# Side-chain replacements in a minibinder against a DUF4365 protein

The target is a DUF4365 domain-containing protein from Acidobacteriota.

Target sequence: MKLETAIRNELGEKWIPHVYDVQIRPMRTRSFEFAIPERENQPEILHTLLGIELKIGRSRFSCPDLATARYLSVFARIGCRKVAVPYDISILPAIADELETCWHRMLLIIEKDTKSSTVHSQAKIRSALLRLMRSEIAKSGAGDAMPLFDTSTKQREN

Starting binder sequence: MRISKRLAKRMSPLEREYLGEAYALVALASGGAGLSPEEAAEWIRRAMNILRAILRSVSDDPDLARFFREFLEELAQ

Predicted complex (target, then binder):
Amino acid sequence: MKLETAIRNELGEKWIPHVYDVQIRPMRTRSFEFAIPERENQPEILHTLLGIELKIGRSRFSCPDLATARYLSVFARIGCRKVAVPYDISILPAIADELETCWHRMLLIIEKDTKSSTVHSQAKIRSALLRLMRSEIAKSGAGDAMPLFDTSTKQREN
Amino acid sequence: MRISKRLAKRMSPLEREYLGEAYALVALASGGAGLSPEEAAEWIRRAMNILRAILRSVSDDPDLARFFREFLEELAQ
């Protein structure tokens, strides 16, 4: 069994793709698409005079509140291209709390389980876990991208 | 609640980094002009989430576990 598979199994129900699939995807959601590379990112939450922004490299995304920024930040760290976001903003703080805890716990487990490995091997294990996460989240879905059939205003979603 | 240098040395590098992040969040929650009570509470919850993850990671060290349980109790009041 690969070490990354063992770490995924150690996380159990706290594996973020599992949380996403069982807690988030059954809700009424909208699709959010990042414009970022599918790799680990280092998002920053910015408190500006005009509101909350999520910065990922050169991209900036306006967020309606801190909980939405926290929620999206977890999936940006994983490097997801697209993610479902609950419509119900009132539940986002609790979901963000759980996702952040799961993320921190995963990184602590990786550190513990790879401390005897080389730096190169540690990086490969972390990358493999993130690729697995991205794949599982994508398989769970985020809704459809808007099709580009023509230039009429009827092609834009409400 | 400050951790002693003796206890901090028993933590892993990432555990120490996360403790530093928790301290920063607590400081922002208690010191910022212009934060609503809801924003401050959310930052405290973020700090507590980090501390809970650390506590689980150090749970086999009774002295560290006691420190983090006490820190969490302090923040929860």

All structures and binding outcomes here are computed predictions, untested by experiment.

## 1. P13R and R46Q

With P13R and R46Q, the design scores far below the starting binder, which remains the running best. Binder P13, in helix 2, only grazes target E111. Binder R46, in helix 3, forms a salt bridge with target E100 while lying against the like-charged target R70. Glutamine cannot form that bridge, and removing proline frees the backbone, but the model finds no reliable complex and neither replacement can be singled out.

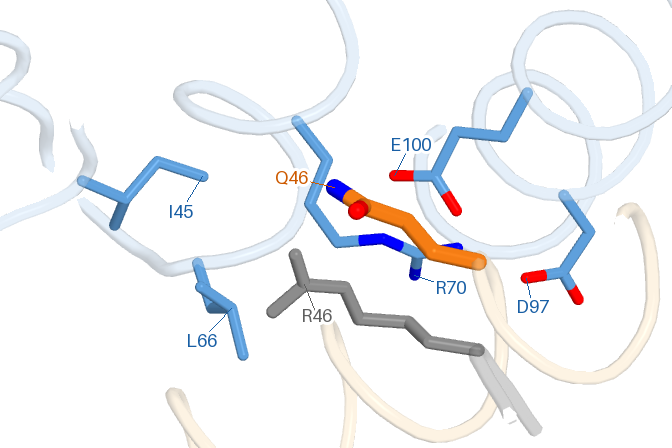
R46Q, overlaid on the earlier pose near target R70, D97 and E100, with the old side chain gray, the new one orange and target residues blue. Throughout, dashed lines are the polar contacts of just the one model drawn; only those that persist from model to model count as bonds in the text.

## 2. E15Y

E15Y brings a large predicted loss. Binder E15 sits in helix 2, in marginal contact with target L108 and E111, and the tyrosine variant cannot be placed on the target with confidence. A charged side chain has become a bulky aromatic one, but such light contacts do not explain so large an effect.

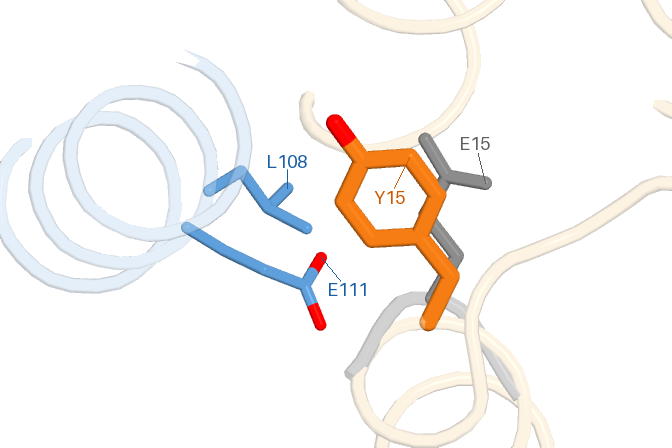
E15Y, overlaid on the earlier pose beside target L108 and E111.

## 3. Y18Q and N49W

The design carrying Y18Q and N49W is expected to be a much weaker binder. In the running best, binder Y18 reaches from helix 2 to cover target H104, L107 and L108 and hydrogen-bonds to the histidine, while binder N49 hydrogen-bonds to target D97. The variant has no dependable pose. Losing the ring at 18 could spoil the packing, and adding a large one at 49 could crowd a polar site.

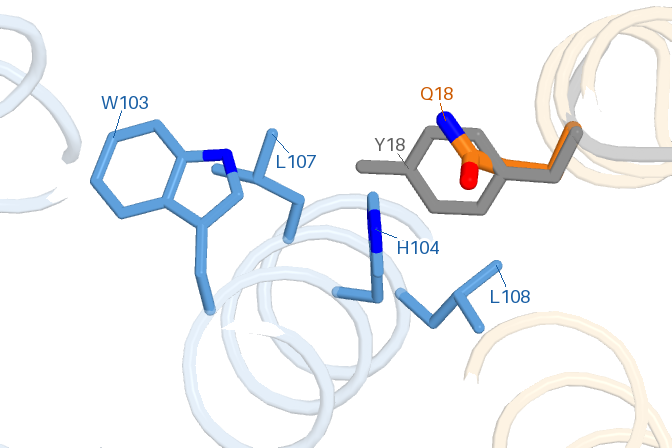
Y18Q, overlaid on the earlier pose against target W103, H104, L107 and L108.

## 4. Y18W

Y18W makes the design far less likely to bind, by the model. Tryptophan is still aromatic and can still donate a hydrogen bond, yet no convincing complex emerges. The helical patch formed by target H104, L107 and L108 seems to suit the size and shape of tyrosine better than those of a fused double ring.

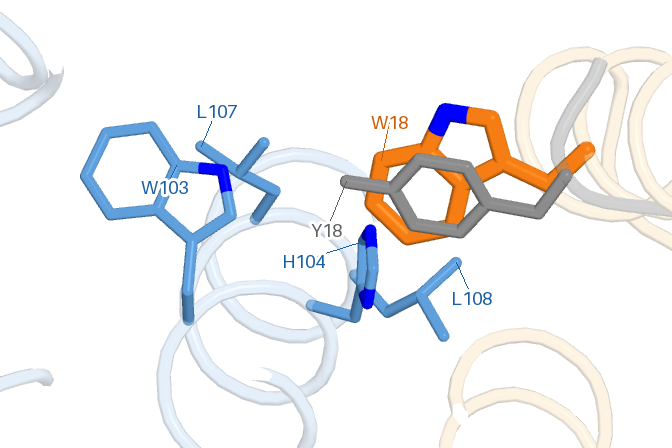
Y18W beside target W103, H104, L107 and L108.

## 5. R46Y

The R46Y design scores far below the running best. Binder Y46 rests against target E100, without the arginine's salt bridge or its contact with target R70. Elsewhere, binder N49 gains a hydrogen bond to target E100, and binder Y18 loses its bond to target H104. Relieving the like-charge pairing is evidently not enough, perhaps because a rigid, bulky ring fits poorly among these charged side chains.

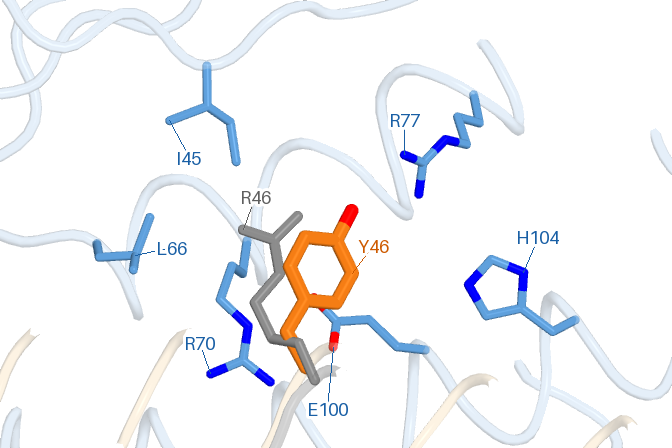
R46Y among target R70, R77, E100 and H104.

## 6. Y18E and E42Q

A large predicted loss follows Y18E and E42Q. Binder E42, in helix 3, lies against target L66 and forms a salt bridge with target R70, which glutamine cannot do. Glutamate at 18 would bring a charge up to target L107 and L108, a plausible cost on a nonpolar surface. The variant's placement is too uncertain to show new contacts, and this design alone cannot separate the two effects.

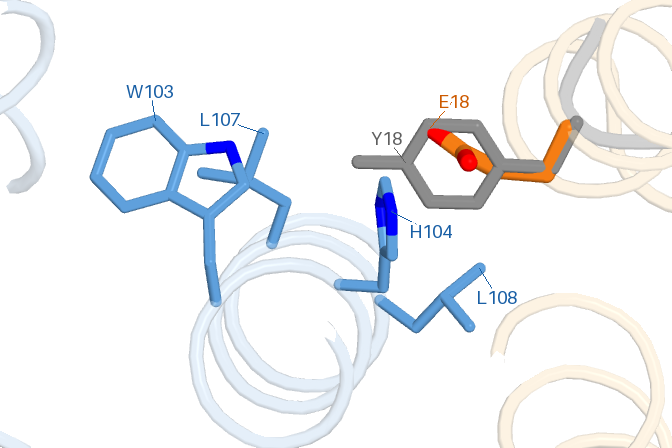
Y18E, overlaid on the earlier pose near target H104, L107 and L108.

## 7. Y18Q

On its own, Y18Q is expected to give a much weaker binder. Again the model cannot settle on a bound arrangement. Glutamine can hydrogen-bond, so the likelier deficit is the broad ring face that tyrosine presents to target H104 and L108. This replacement is enough to account for the outcome of design 3, which leaves the effect of N49W unknown.

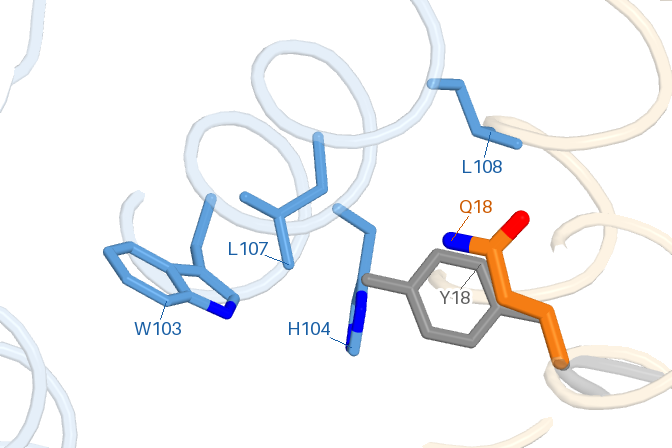
Y18Q, superposed on the earlier pose beside target H104, L107 and L108.

## 8. E39N and E42Q

Together, E39N and E42Q yield a large predicted gain, and both pass into the new running best. Binder E39 has no steady partner, whereas N39 nestles against target H47, on a strand, and L66, on a helix. Binder Q42 keeps the contact with target L66, adds target A67 and exchanges the salt bridge to target R70 for a hydrogen bond. Further along helix 3, binder N49 gains a hydrogen bond to target E100.

Neutral amides shed water more easily than carboxylates do, which may let this stretch of helix settle against the target's leucine. The credit belongs to the pair, although the result suggests that Y18E is the liability in design 6.

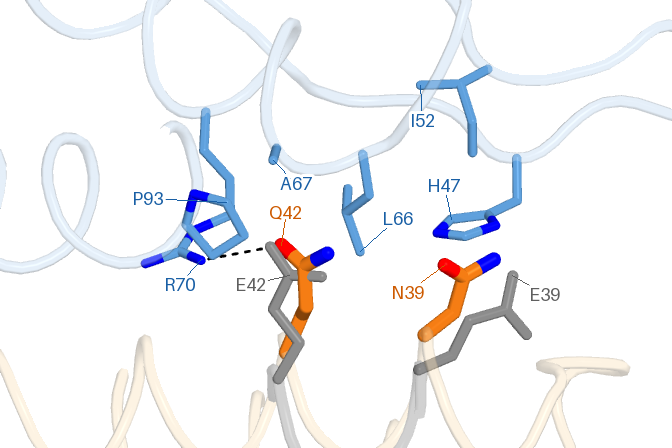
E39N and E42Q near target H47, L66, A67 and R70.

## 9. Q42E and N49R

With Q42E and N49R, the design scores far below the new running best. Binder E42 recovers the salt bridge to target R70 but leaves target A67. Binder R49 forms a salt bridge with target D97 in place of the asparagine's hydrogen bonds to target D97 and E100. Meanwhile binder R45 loses its own bridge to that aspartate, and binder Y18 its hydrogen bond to target H104. The new ion pairs thus appear to come at the expense of existing contacts.

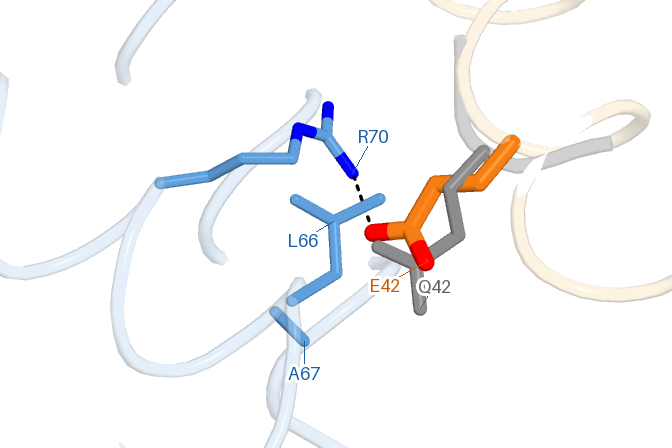
Q42E beside target L66, A67 and R70.

## 10. Y18F and Q42M

By the model, the design with Y18F and Q42M is far less likely to bind. Packing is largely preserved: binder F18 still covers target H104, L107 and L108, and binder M42 touches target L66, A67 and R70. What disappears is the hydrogen bonding from these positions to target H104 and R70, along with the bond from binder N49 to target E100. A polar group probably matters at one or both replaced sites.

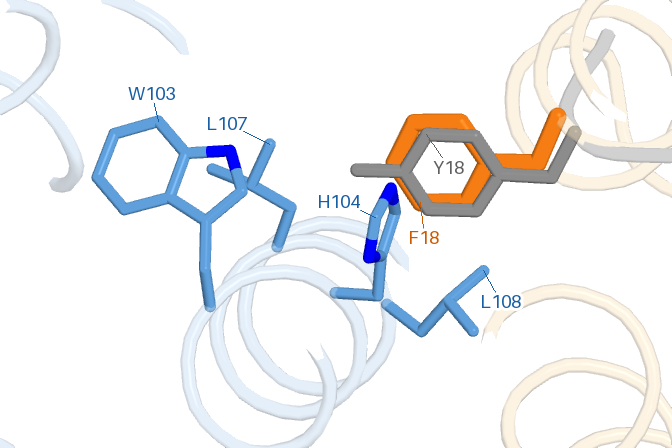
Y18F against target W103, H104, L107 and L108.

## 11. N49M and A53G

The N49M and A53G design scores about level with the running best and is not carried forward. Binder M49 gives up hydrogen bonds to target D97 and E100 and lies along target D97 and T101. Binder G53 loses the alanine's contacts with target H104 and R105 and only brushes target L108.

New packing, including binder W43 on target R70, may offset these losses. The hydrogen bond from binder Y18 to target H104 also goes, which suggests that it is dispensable.

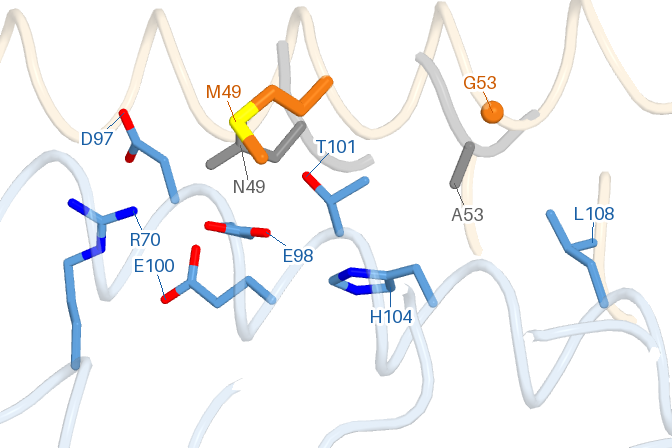
N49M and A53G along target D97, E100, T101, H104 and L108.

## 12. L14T

For L14T, the outcome is a large predicted loss. Binder L14, in helix 2, fits against target L107, L108 and E111. Threonine retains the backbone hydrogen bond to target E111 and adds a side-chain bond, but its packing shrinks to target L108 alone, and binder Y18 loses its bond to target H104. An added polar contact apparently cannot stand in for leucine's nonpolar reach.

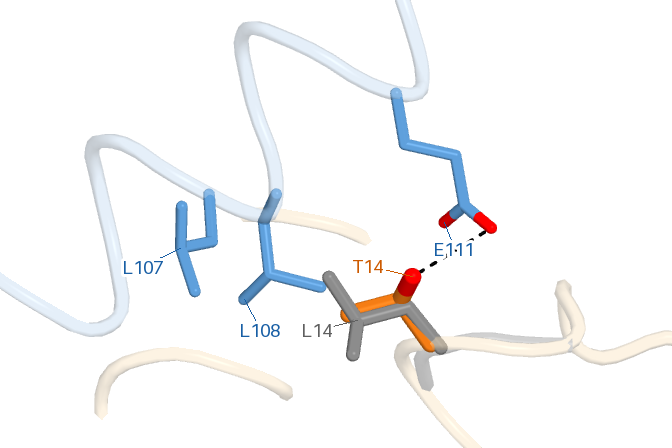
L14T beside target L107, L108 and E111.

## 13. A53E

A53E is expected to make a stronger binder, and it joins E39N and E42Q in the running best. Where binder A53 touches target H104 and R105, the longer glutamate lies against target T101 and R105 and forms a salt bridge with the arginine. Binder R56 is also close to target R105, so a negative charge here plausibly eases the repulsion between them.

Binder W43 and R46 gain packing on target R70 and E100, respectively. The predicted gain comes even though binder N39 leaves target H47, and binder Y18 loses both its contact with target L107 and its hydrogen bond to target H104.

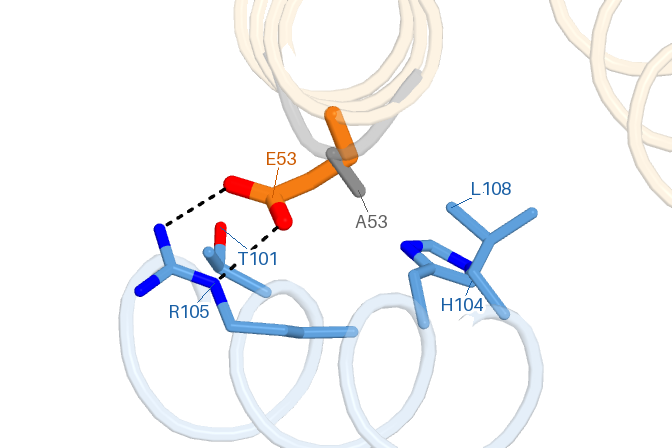
A53E among target T101, H104, R105 and L108.

## 14. N49R

N49R leaves predicted binding essentially unchanged and is not kept. Binder N49 now only skims target D97 and T101, whereas arginine forms salt bridges with target D97 and E100 and hydrogen-bonds to the aspartate's backbone. However, it also approaches the positive target R70, and binder R45 loses its bridge to target D97. The two binder arginines seem to compete for one partner.

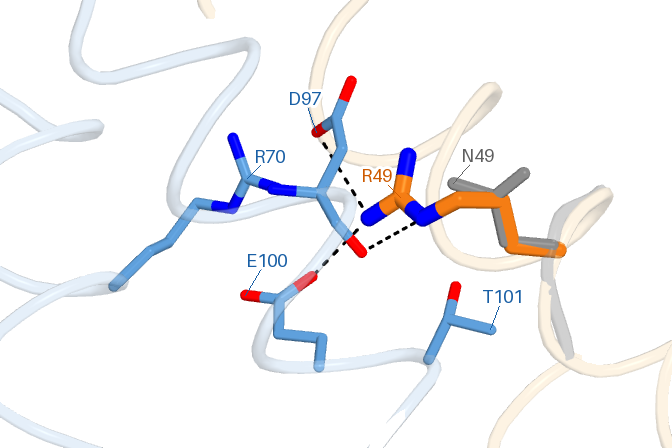
N49R near target R70, D97, E100 and T101.

## 15. R46P and I54V

With R46P and I54V, the design is about as likely to bind as the running best, by the model, and neither is retained. Binder P46 touches target R70, giving up the salt bridge to target E100 but escaping the like charge of target R77. Either side chain at binder position 54 scarcely reaches target L108. Hydrogen bonds return from binder Y18 to target H104 and from binder N49 to target D97, while that from binder Q42 to target R70 is lost.

Proline usually disturbs a helix, so its tolerance is surprising. In this setting, at least, the salt bridge from position 46 appears not to be required.

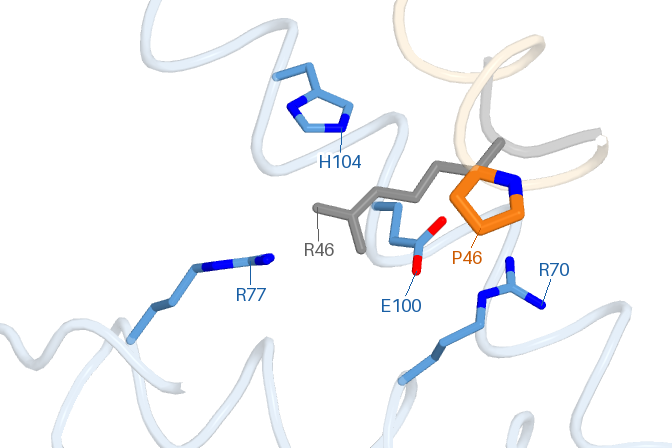
R46P among target R70, R77, E100 and H104.

## 16. Q42E and N49R

Applied to the running best that carries E53, Q42E and N49R give a predicted loss. Binder E42 turns the hydrogen bond with target R70 into a salt bridge, and binder R49 again takes target D97 from binder R45. Nearby, binder N39 comes away from target L66, and binder W43 from target R70. Since N49R alone is neutral in design 14, Q42E is the likely cause, perhaps because its charge loosens the packing around it.

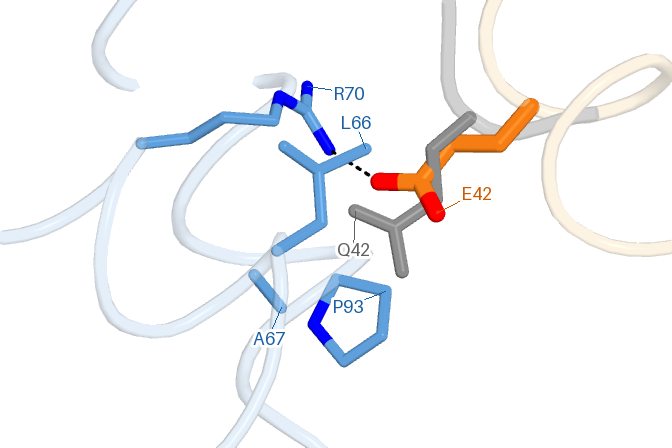
Q42E near target L66, A67, R70 and P93.

## 17. N49E and E53H

N49E combined with E53H is expected to produce a far weaker binder. The model offers no trustworthy complex, so only the old contacts give clues. A mostly neutral histidine at 53 would forfeit the salt bridge to target R105, and glutamate at 49 would face the acidic target D97 and E100. Either or both could be responsible.

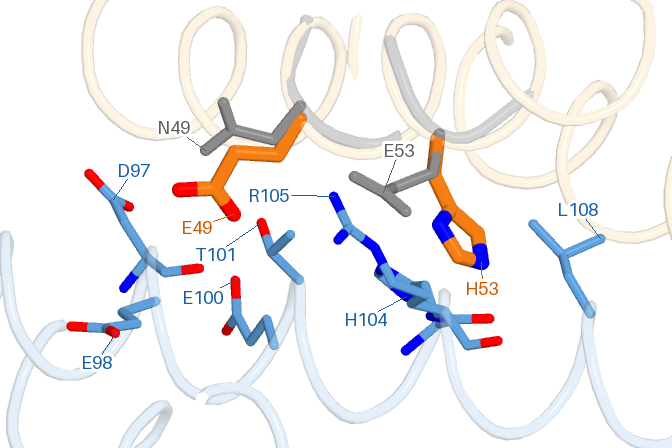
N49E and E53H, overlaid on the earlier pose near target D97, E100, T101 and R105.

## 18. R45K

R45K brings neither a predicted gain nor a loss, and the running best keeps its arginine. Binder K45 preserves the salt bridge to target D97 and no longer sits close to the like-charged target R70. Either positive side chain seems to serve here.

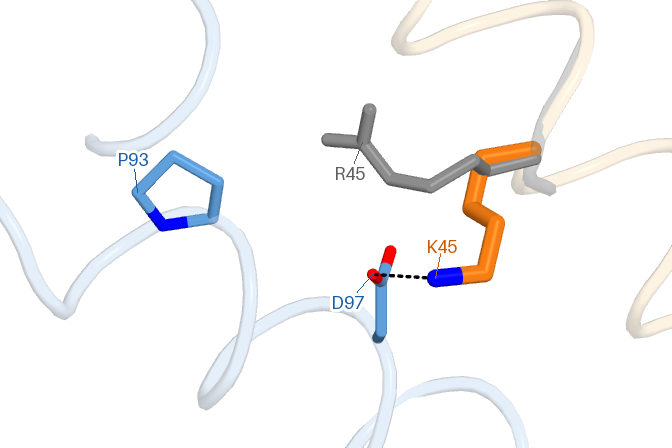
R45K beside target P93 and D97.

## The best design overall

Design 13, carrying E39N, E42Q and A53E, is the best of the series. It scores far above the starting binder, and its interface is predicted with confidence.

Final binder sequence: MRISKRLAKRMSPLEREYLGEAYALVALASGGAGLSPENAAQWIRRAMNILREILRSVSDDPDLARFFREFLEELAQ

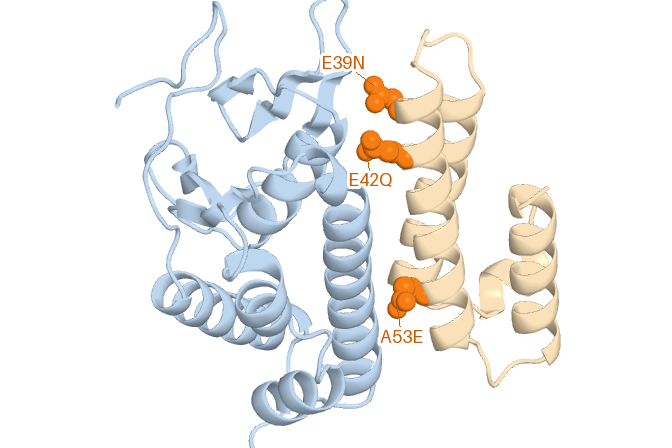
The whole final complex, with the target pale blue, the binder pale orange and the side chains that differ from the start shown as orange spheres.

## What the target wants from a binder

On binder helix 2, the predictions favor leucine at 14 and tyrosine at 18, which together cover target H104, L107 and L108. The tyrosine's fit appears to count for more than its hydrogen bond. Threonine at 14, tyrosine at 15, and glutamine or tryptophan at 18 each bring a large predicted loss.

On helix 3, they favor the neutral amides N39 and Q42 over glutamates near target L66, even though E42 can pair with target R70. Next to them binder W43, never varied, lies against target I45, H47, L66 and R70. Charge suits the positions further along, with arginine or lysine at 45 facing target D97 and glutamate at 53 facing target R105.

Binder positions 46 and 49 allow some variety, but tyrosine at 46 is disfavored, as is N49E together with E53H. Above all, the predictions argue against adding a salt bridge or hydrogen bond that costs packing or merely takes a neighbor's partner.